Client: The target is a cyanovirin-N domain-containing protein from Valsaceae.

Target sequence: MTFLNSEMKVIYILGLLTSLLVGQAATTSDFSKTCDEIKVGDEGSSVQAKCTTKTPMGSPWVCTKLDLNKCLGSESGRLVAKDGGDFTKMCDTCGESGPLVLGCQCWTGAYFPDGSLIYNYTEFKLDDVVGNEDGYLKCFDNVAPKATGCD

Starting minibinder: VSEEEKEFEAKKKRLLEVLQKNKEEVKASGMKFENLKAMLKNGGQSLEDAEKQYELIKKQLKKKLGIDV

Structure prediction before any mutation:
């Protein structure tokens, strides 16, 4: 056992623990694989879908709507995955900018010389944070309720 | 300045003019007029990003106020 190897192992172990924690946080992703009729609504603050249940023989779908403020935050003008991140406090003019991609203008924390806010355009792929738990949309530990807007 | 950039600058100028002309209606709809102006002044980080932002503002104006840009 050498100090160089011990330092390398400590860094390796910390990296593994960090990766495991990150991996646990990302286990709810890829809702688009098991959900249909996906709709970004409420000016970009929600996503609604019909999602497949694990209950195999009954109703195969649940209509569900997730508040994306529970899933996303803004850091220095960039949308990020963040439990309870309340991204709409910092972001404006949000909507679906591509297939399952949320686009917003998010405040950078900076100002123009005239005092107006400097915004950054930023995108987030919803599959990176939104998953399906037994027919209900989910991000982190936030499970969405049933909704009525599906047809 | 490329022809694509010139065309986008003309679109952006027109959008700003529409926002200014409809200032009170924009504010009454709950849209943040000064923030929208600041977004357009910024010019975006790239032409692609700026065009995507333009389209989102255009959609919002149509949905909330029935305004076609």
């Amino acid at each position: 056992m050498t100090f160089l190897n011990s330092e390398m192992k400590v860094i390796y172990i910390l990296g593994l623990l960090t990766s495991l924690l990150v991996g646990q946080a990302a286990t709810t992703s890829d809702f688009s694989k098991t959900c249909d009729e996906i709709k970004v609504g409420d000016e970009g603050s929600s996503v609604q879908a019909k999602c497949t249940t694990k209950t195999p023989m009954g109703s195969p779908w649940v209509c569900t709507k997730l508040d994306l403020n529970k899933c996303l935050g803004s850091e220095s003008g960039r949308l990020v995955a963040k439990d309870g991140g309340d991204f709409t406090k910092m972001c404006d003019t949000c909507g679906e900018s591509g297939p399952l991609v949320l686009g917003c203008q998010c405040w950078t924390g900076a100002y123009f010389p005239d005092g107006s806010l400097i915004y950054n355009y930023t995108e987030f792929k919803l599959d990176d944070v939104v998953g399906n738990e037994d027919g209900y949309l989910k991000c982190f530990d936030n499970v969405a309720p049933k909704a009525t807007g599906c047809d | 300045v490329s022809e694509e950039e010139k065309e986008f600058e003309a679109k952006k100028k027109r959008l700003l003019e529409v926002l200014q002309k409809n200032k009170e209606e924009v504010k009454a709809s709950g849209m943040k007029f000064e923030n929208l102006k600041a977004m357009l002044k910024n010019g975006g980080q790239s032409l692609e990003d700026a065009e995507k932002q333009y389209e989102l503002i255009k959609k919002q104006l149509k949905k909330k106020l029935g305004i076609d840009v």

Consultant: Every structure and outcome here comes from computation rather than measurement.

Client: The binder's Asn35 hydrogen-bonds to and rests against target Tyr119, and its Lys64 pairs with target Glu43. Do aspartate in place of Asn35 and arginine in place of Lys64 improve or worsen binding?

Consultant: They greatly worsen predicted binding. No reliable pose emerges, so contacts cannot explain why, and neither substitution can be singled out.

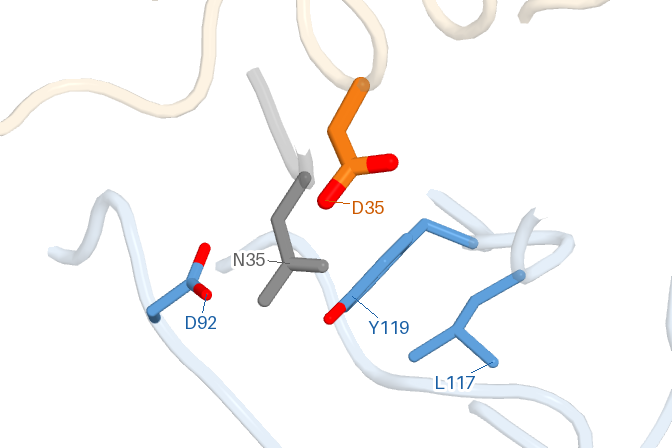
Aspartate in place of Asn35 near target Asp92, Leu117 and Tyr119, with old side chains gray, new ones orange and target residues blue. Throughout, dashed lines are the polar contacts of just the one model drawn; the text goes by what most predictions agree on, which may be fewer bonds.

Client: Gln53 lies against target Gln105 and Tyr121. Is leucine in its place an upgrade or a downgrade?

Consultant: A predicted sideways move. Leucine keeps only the Gln105 contact, while binder Met39 loses target Thr93 and binder Lys41 loses target Phe112 and Asp114. A polar side chain seems optional here. The starting design remains the incumbent.

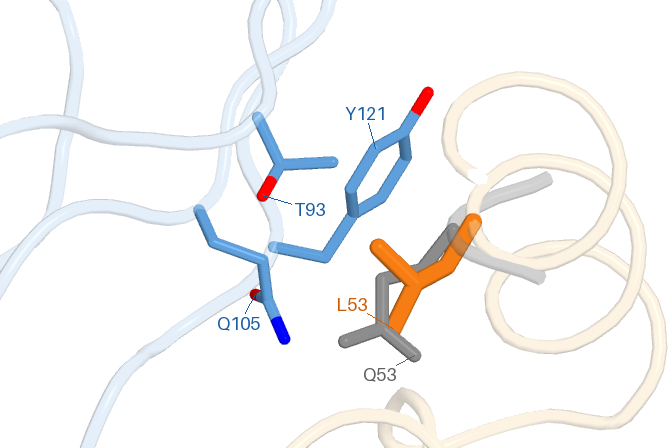
Leucine in place of Gln53, with target Thr93, Gln105 and Tyr121.

Client: Classify aspartate in place of Asn35, the partner of target Tyr119, together with serine in place of Asp49, which leans on target Tyr121.

Consultant: Strongly affinity-reducing, by prediction, with no credible pose. Both failed variants contain Asp35, but neither isolates it.

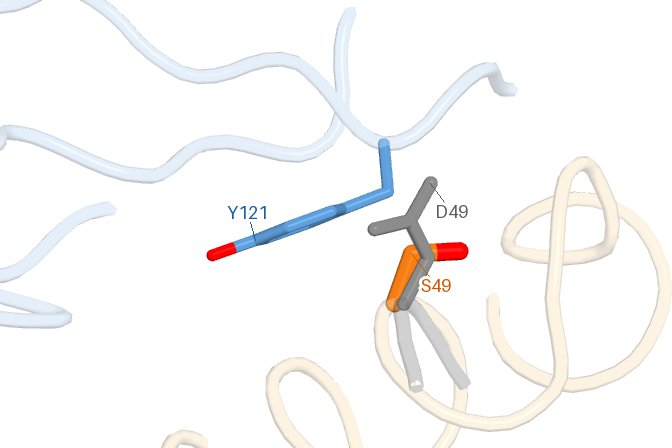
Serine in place of Asp49, overlaid on the earlier pose beside target Tyr121.

Client: Ala38 grazes target Phe112, Ser116 and Leu117, while Gln60 grazes target Glu43 and Thr93. Are serine in place of Ala38 and lysine in place of Gln60 favourable?

Consultant: Yes, predicted to be favourable, and this becomes the incumbent. Ser38 hydrogen-bonds to target Ser116. Lys60 forms a salt bridge with target Asp92 and lies against Thr93, which binder Met39 no longer touches. Turning glancing contacts into polar pairings plausibly helps, though the credit cannot be divided.

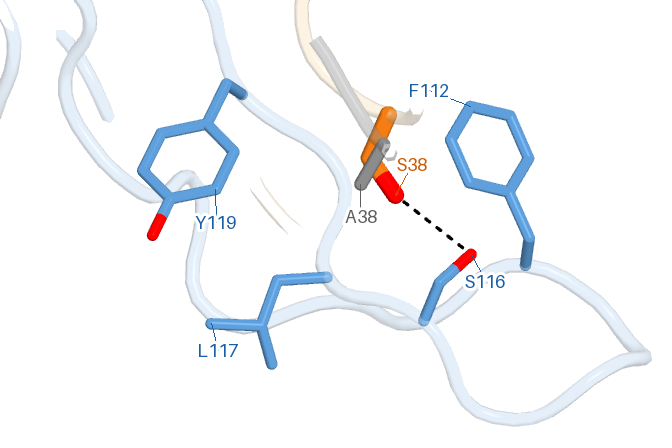
Serine in place of Ala38, with target Phe112, Ser116, Leu117 and Tyr119.

Client: Asn35 still hydrogen-bonds to target Tyr119. Is binding lost with aspartate in its place, alone this time?

Consultant: No, predicted binding is gained, and Asp35 joins the incumbent. It keeps the same hydrogen bond and packing. A carboxylate may accept tyrosine's hydrogen bond more strongly, but given the earlier failures, any benefit apparently depends on the surrounding sequence.

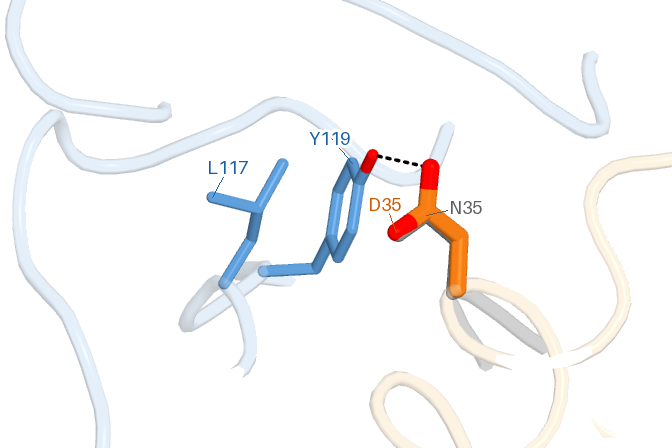
Aspartate in place of Asn35, with target Leu117 and Tyr119.

Client: Leu36 brushes target Thr93, Met39 sits against target Asp92, Gln105 and Tyr119, and Lys41 engages target Phe112, Asp114 and Ser116. Do tyrosine in place of Leu36, leucine in place of Met39 and arginine in place of Lys41 improve or worsen binding?

Consultant: They worsen it in the model, and the pose shifts. Tyr36 and Arg41 find no lasting partner, Leu39 only skims target Gln105, and Asp35 loses target Tyr119. Binder Lys32, Lys37 and Lys52 gain contacts with target Asp92, Asp114 and Ser97 respectively, apparently too little to compensate.

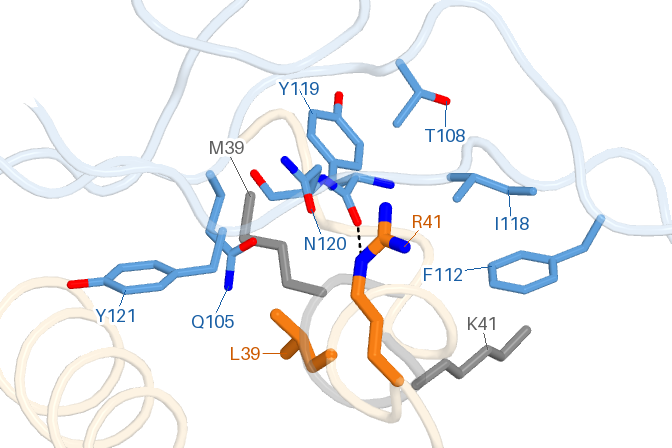
Leucine in place of Met39 and arginine in place of Lys41, with target Gln105, Phe112 and Tyr119.

Client: Gly44, in a binder loop, has no stable target contact. Is asparagine in its place an upgrade or a downgrade?

Consultant: Neither, the prediction says. Asparagine also stays clear of the target, which probably explains the indifference. The incumbent stands.

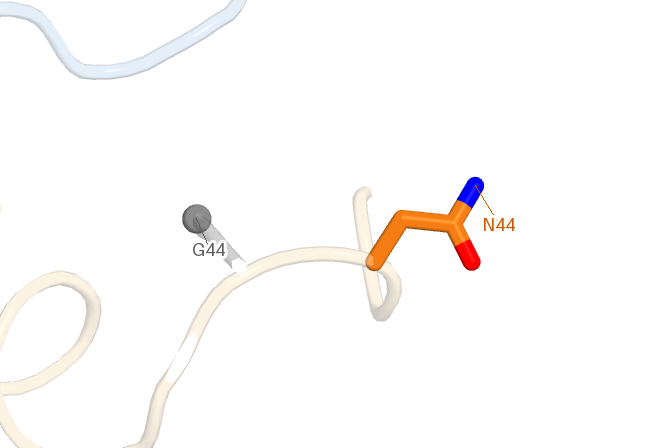
Asparagine in place of Gly44, with the old binder overlaid on the new pose and no target residue nearby.

Client: In the third helix, Lys52 meets target Tyr121 and Glu123, Leu56 covers target Gly95 and Gly103, and Lys60 pairs with target Asp92. Classify leucine in place of Lys52, arginine in place of Leu56 and phenylalanine in place of Lys60, together.

Consultant: Sharply affinity-reducing in the model, with no dependable pose. Removing two salt bridges while putting a charge over the flat glycine patch could explain it.

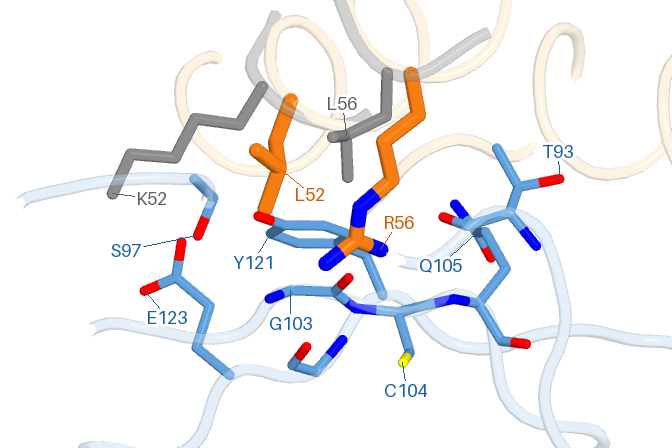
Arginine in place of Leu56 and leucine in place of Lys52, overlaid on the earlier pose near target Gly103, Tyr121 and Glu123.

Client: Ser38 now hydrogen-bonds to the backbone of target Leu117, and Ile57 lightly touches target Thr93. Are histidine in place of Ser38 and glutamate in place of Ile57 favourable?

Consultant: No, predicted to be very unfavourable, and the pose is uncertain. Histidine may crowd the target's loop, or glutamate may be unwelcome near target Asp92.

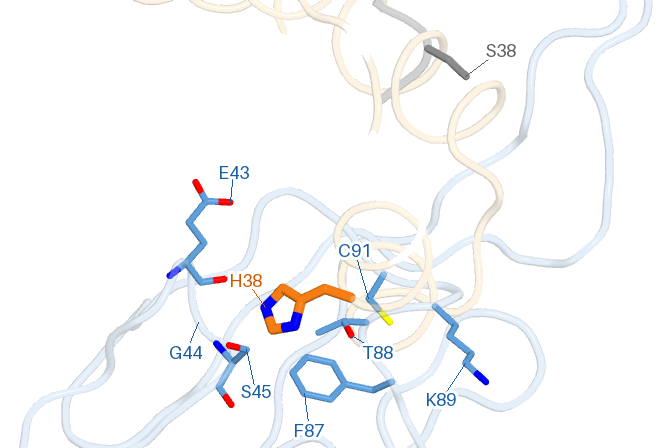
Histidine in place of Ser38, overlaid on the earlier pose with target Glu43, Phe87 and Lys89.

Client: Gln20 and Gly44 lack steady target contacts, and Lys64 pairs with target Glu43. Is binding lost with glutamate in place of Gln20, asparagine in place of Gly44 and arginine in place of Lys64?

Consultant: No, a gain is predicted, and all three enter the incumbent. Arg64 keeps the salt bridge, while the others stay off the target. Arginine's broader charged group might suit glutamate, but it accompanied a failure earlier, and the unchanged contacts do not identify the cause.

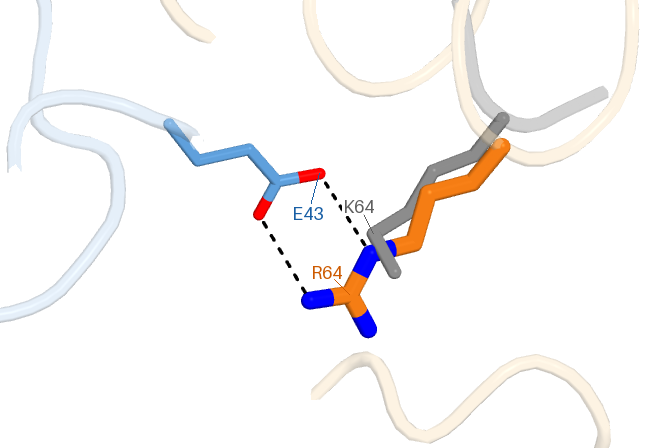
Arginine in place of Lys64, with target Glu43.

Client: Leu36 only just reaches target Thr93. Does isoleucine in its place improve or worsen binding?

Consultant: Neither; the prediction looks neutral, so leucine stays. Isoleucine loses that faint contact, which presumably contributes little.

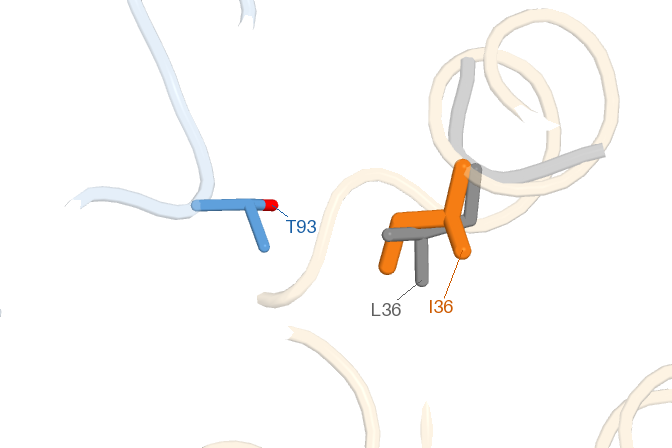
Isoleucine in place of Leu36, with target Thr93.

Client: Gln53 now hydrogen-bonds to target Gln105, Ile57 rests on target Thr93, and Arg64 pairs with target Glu43. Are isoleucine in place of Gln53, histidine in place of Ile57 and tyrosine in place of Arg64 an upgrade or a downgrade?

Consultant: A sideways move in predicted binding, leaving the incumbent unchanged. Ile53 lies against target Tyr121, His57 keeps Thr93 and hydrogen-bonds to Gln105, and Tyr64 hydrogen-bonds to Glu43. Binder Met39, Leu56 and Lys60 also add contacts. The new pairings seem simply to stand in for the old.

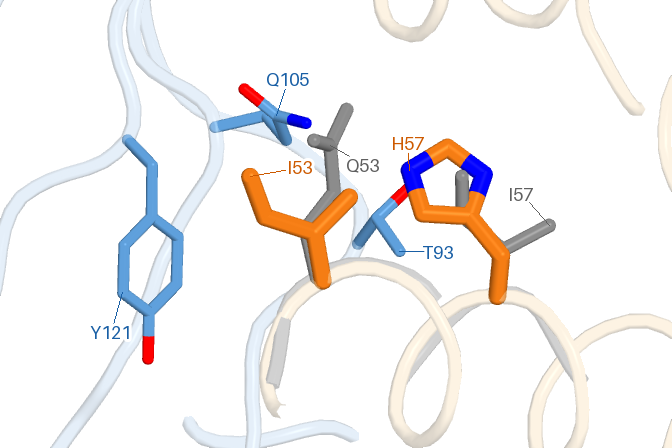
Isoleucine in place of Gln53 and histidine in place of Ile57, with target Thr93, Gln105 and Tyr121.

Client: Classify alanine in place of Ser38, which bonds to the backbone of target Leu117.

Consultant: Neutral for predicted affinity, so serine stays. Alanine merely brushes target Phe112, Ser116 and Leu117. The hydrogen bond looks dispensable, hinting that Lys60 drove their joint gain, although the background has since changed.

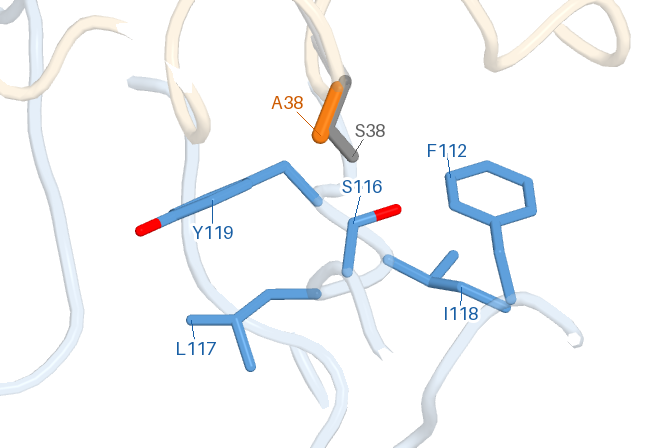
Alanine in place of Ser38, with target Phe112, Ser116 and Leu117.

Client: Asp68, in the binder's tail, has no regular target partner. Is glutamate in its place favourable?

Consultant: Neither favourable nor harmful, by prediction, and it is not kept. Glutamate preserves the charge and also finds no partner.

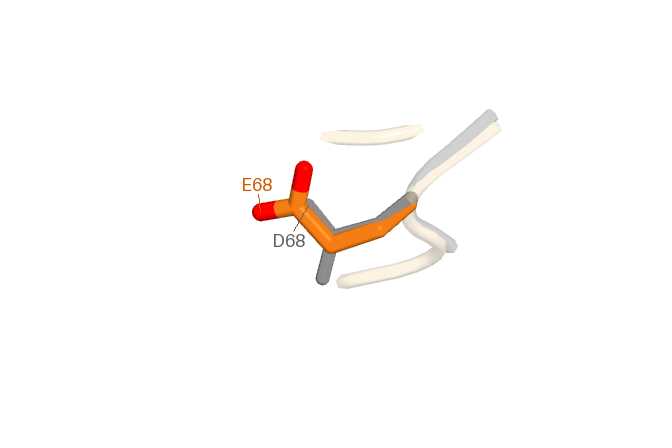
Glutamate in place of Asp68, with no target residue nearby.

Client: Lys52 lies along target Tyr121 and pairs with Glu123, while Leu56 covers target Gly95 and Gly103. Is binding lost with isoleucine in place of Lys52 and asparagine in place of Leu56?

Consultant: Yes, predicted binding declines steeply, without a trustworthy pose. Again a charge pair disappears and the glycine patch gets a polar neighbour. Either could matter, since these positions have only changed together.

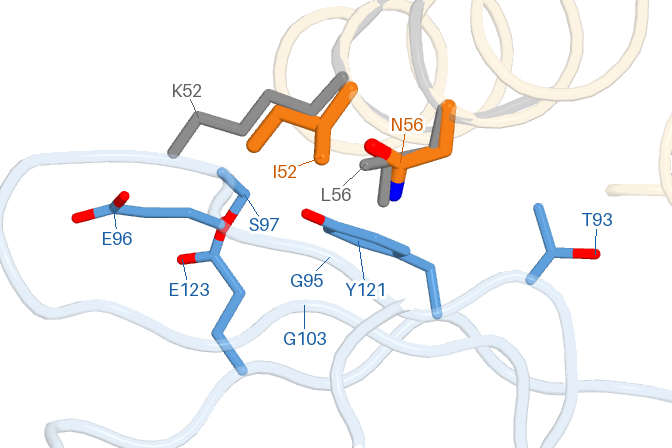
Asparagine in place of Leu56 and isoleucine in place of Lys52, overlaid on the earlier pose near target Gly95, Gly103, Tyr121 and Glu123.

Client: Asp35 hydrogen-bonds to target Tyr119, and Met39 nestles among target Asp92, Gln105 and Tyr119. Do isoleucine in place of Asp35 and lysine in place of Met39 improve or worsen binding?

Consultant: They worsen it drastically in the model, leaving no convincing pose. Isoleucine cannot supply that hydrogen bond, and lysine may bury a charge where methionine fits.

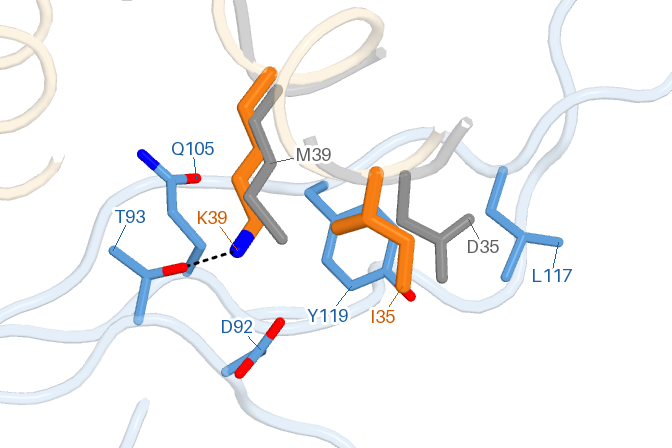
Lysine in place of Met39 and isoleucine in place of Asp35, with target Asp92, Gln105 and Tyr119.

Client: Asp35, Ser38 and Gln53 hydrogen-bond to target Tyr119, Leu117 and Gln105 respectively. Are phenylalanine in place of Asp35, phenylalanine in place of Ser38 and valine in place of Gln53 an upgrade or a downgrade?

Consultant: A large predicted downgrade, with no settled pose. Position 53 has accepted other nonpolar residues, so crowding by the new rings is the likelier cause.

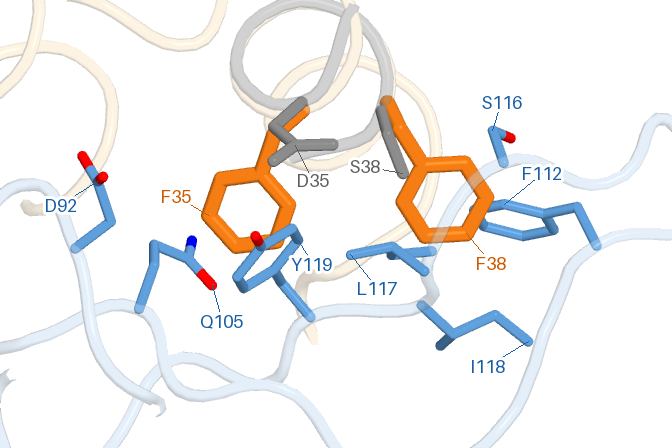
Phenylalanine in place of both Asp35 and Ser38, overlaid on the earlier pose near target Phe112, Leu117 and Tyr119.

Client: Which design is best overall?

Consultant: The incumbent carrying Glu20, Asp35, Ser38, Asn44, Lys60 and Arg64. Its interface is modelled confidently, and it is predicted to bind far better than the start.

Final sequence: VSEEEKEFEAKKKRLLEVLEKNKEEVKASGMKFEDLKSMLKNGNQSLEDAEKQYELIKKKLKKRLGIDV

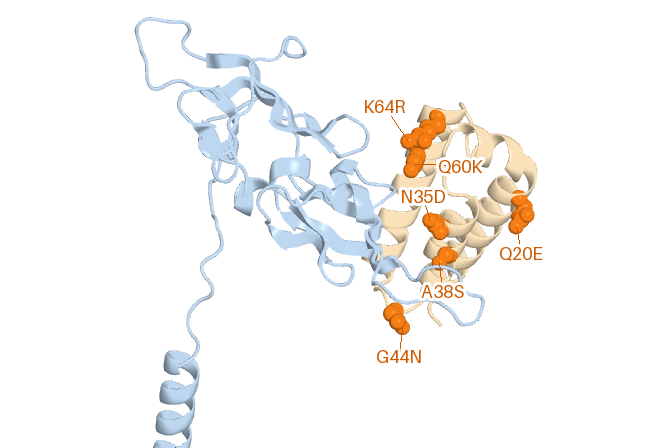
The final complex, with the target pale blue, the binder pale orange and substituted side chains as orange spheres.

Client: What does this target want from a binder?

Consultant: The predictions favour positive side chains facing its acids: binder Lys32 and Lys60 at target Asp92, Lys41 at Asp114, Lys52 at Glu123, and Arg64 at Glu43, where tyrosine may also serve. Around target Tyr119 they favour binder Asp35 as a hydrogen-bond acceptor, Met39 for packing, Asn42 bonding to the backbone, and a small residue at 38. Binder Leu56 covers the target's glycines, and Asp49 and Lys52 lie against target Tyr121. Binder positions 36, 44, 53 and 68 look tolerant.

Avoid bulk at binder position 38, nonpolar residues at 35 and 52, polar ones at 56, and replacing Met39. These warnings all come from combined substitutions, so each remains an inference.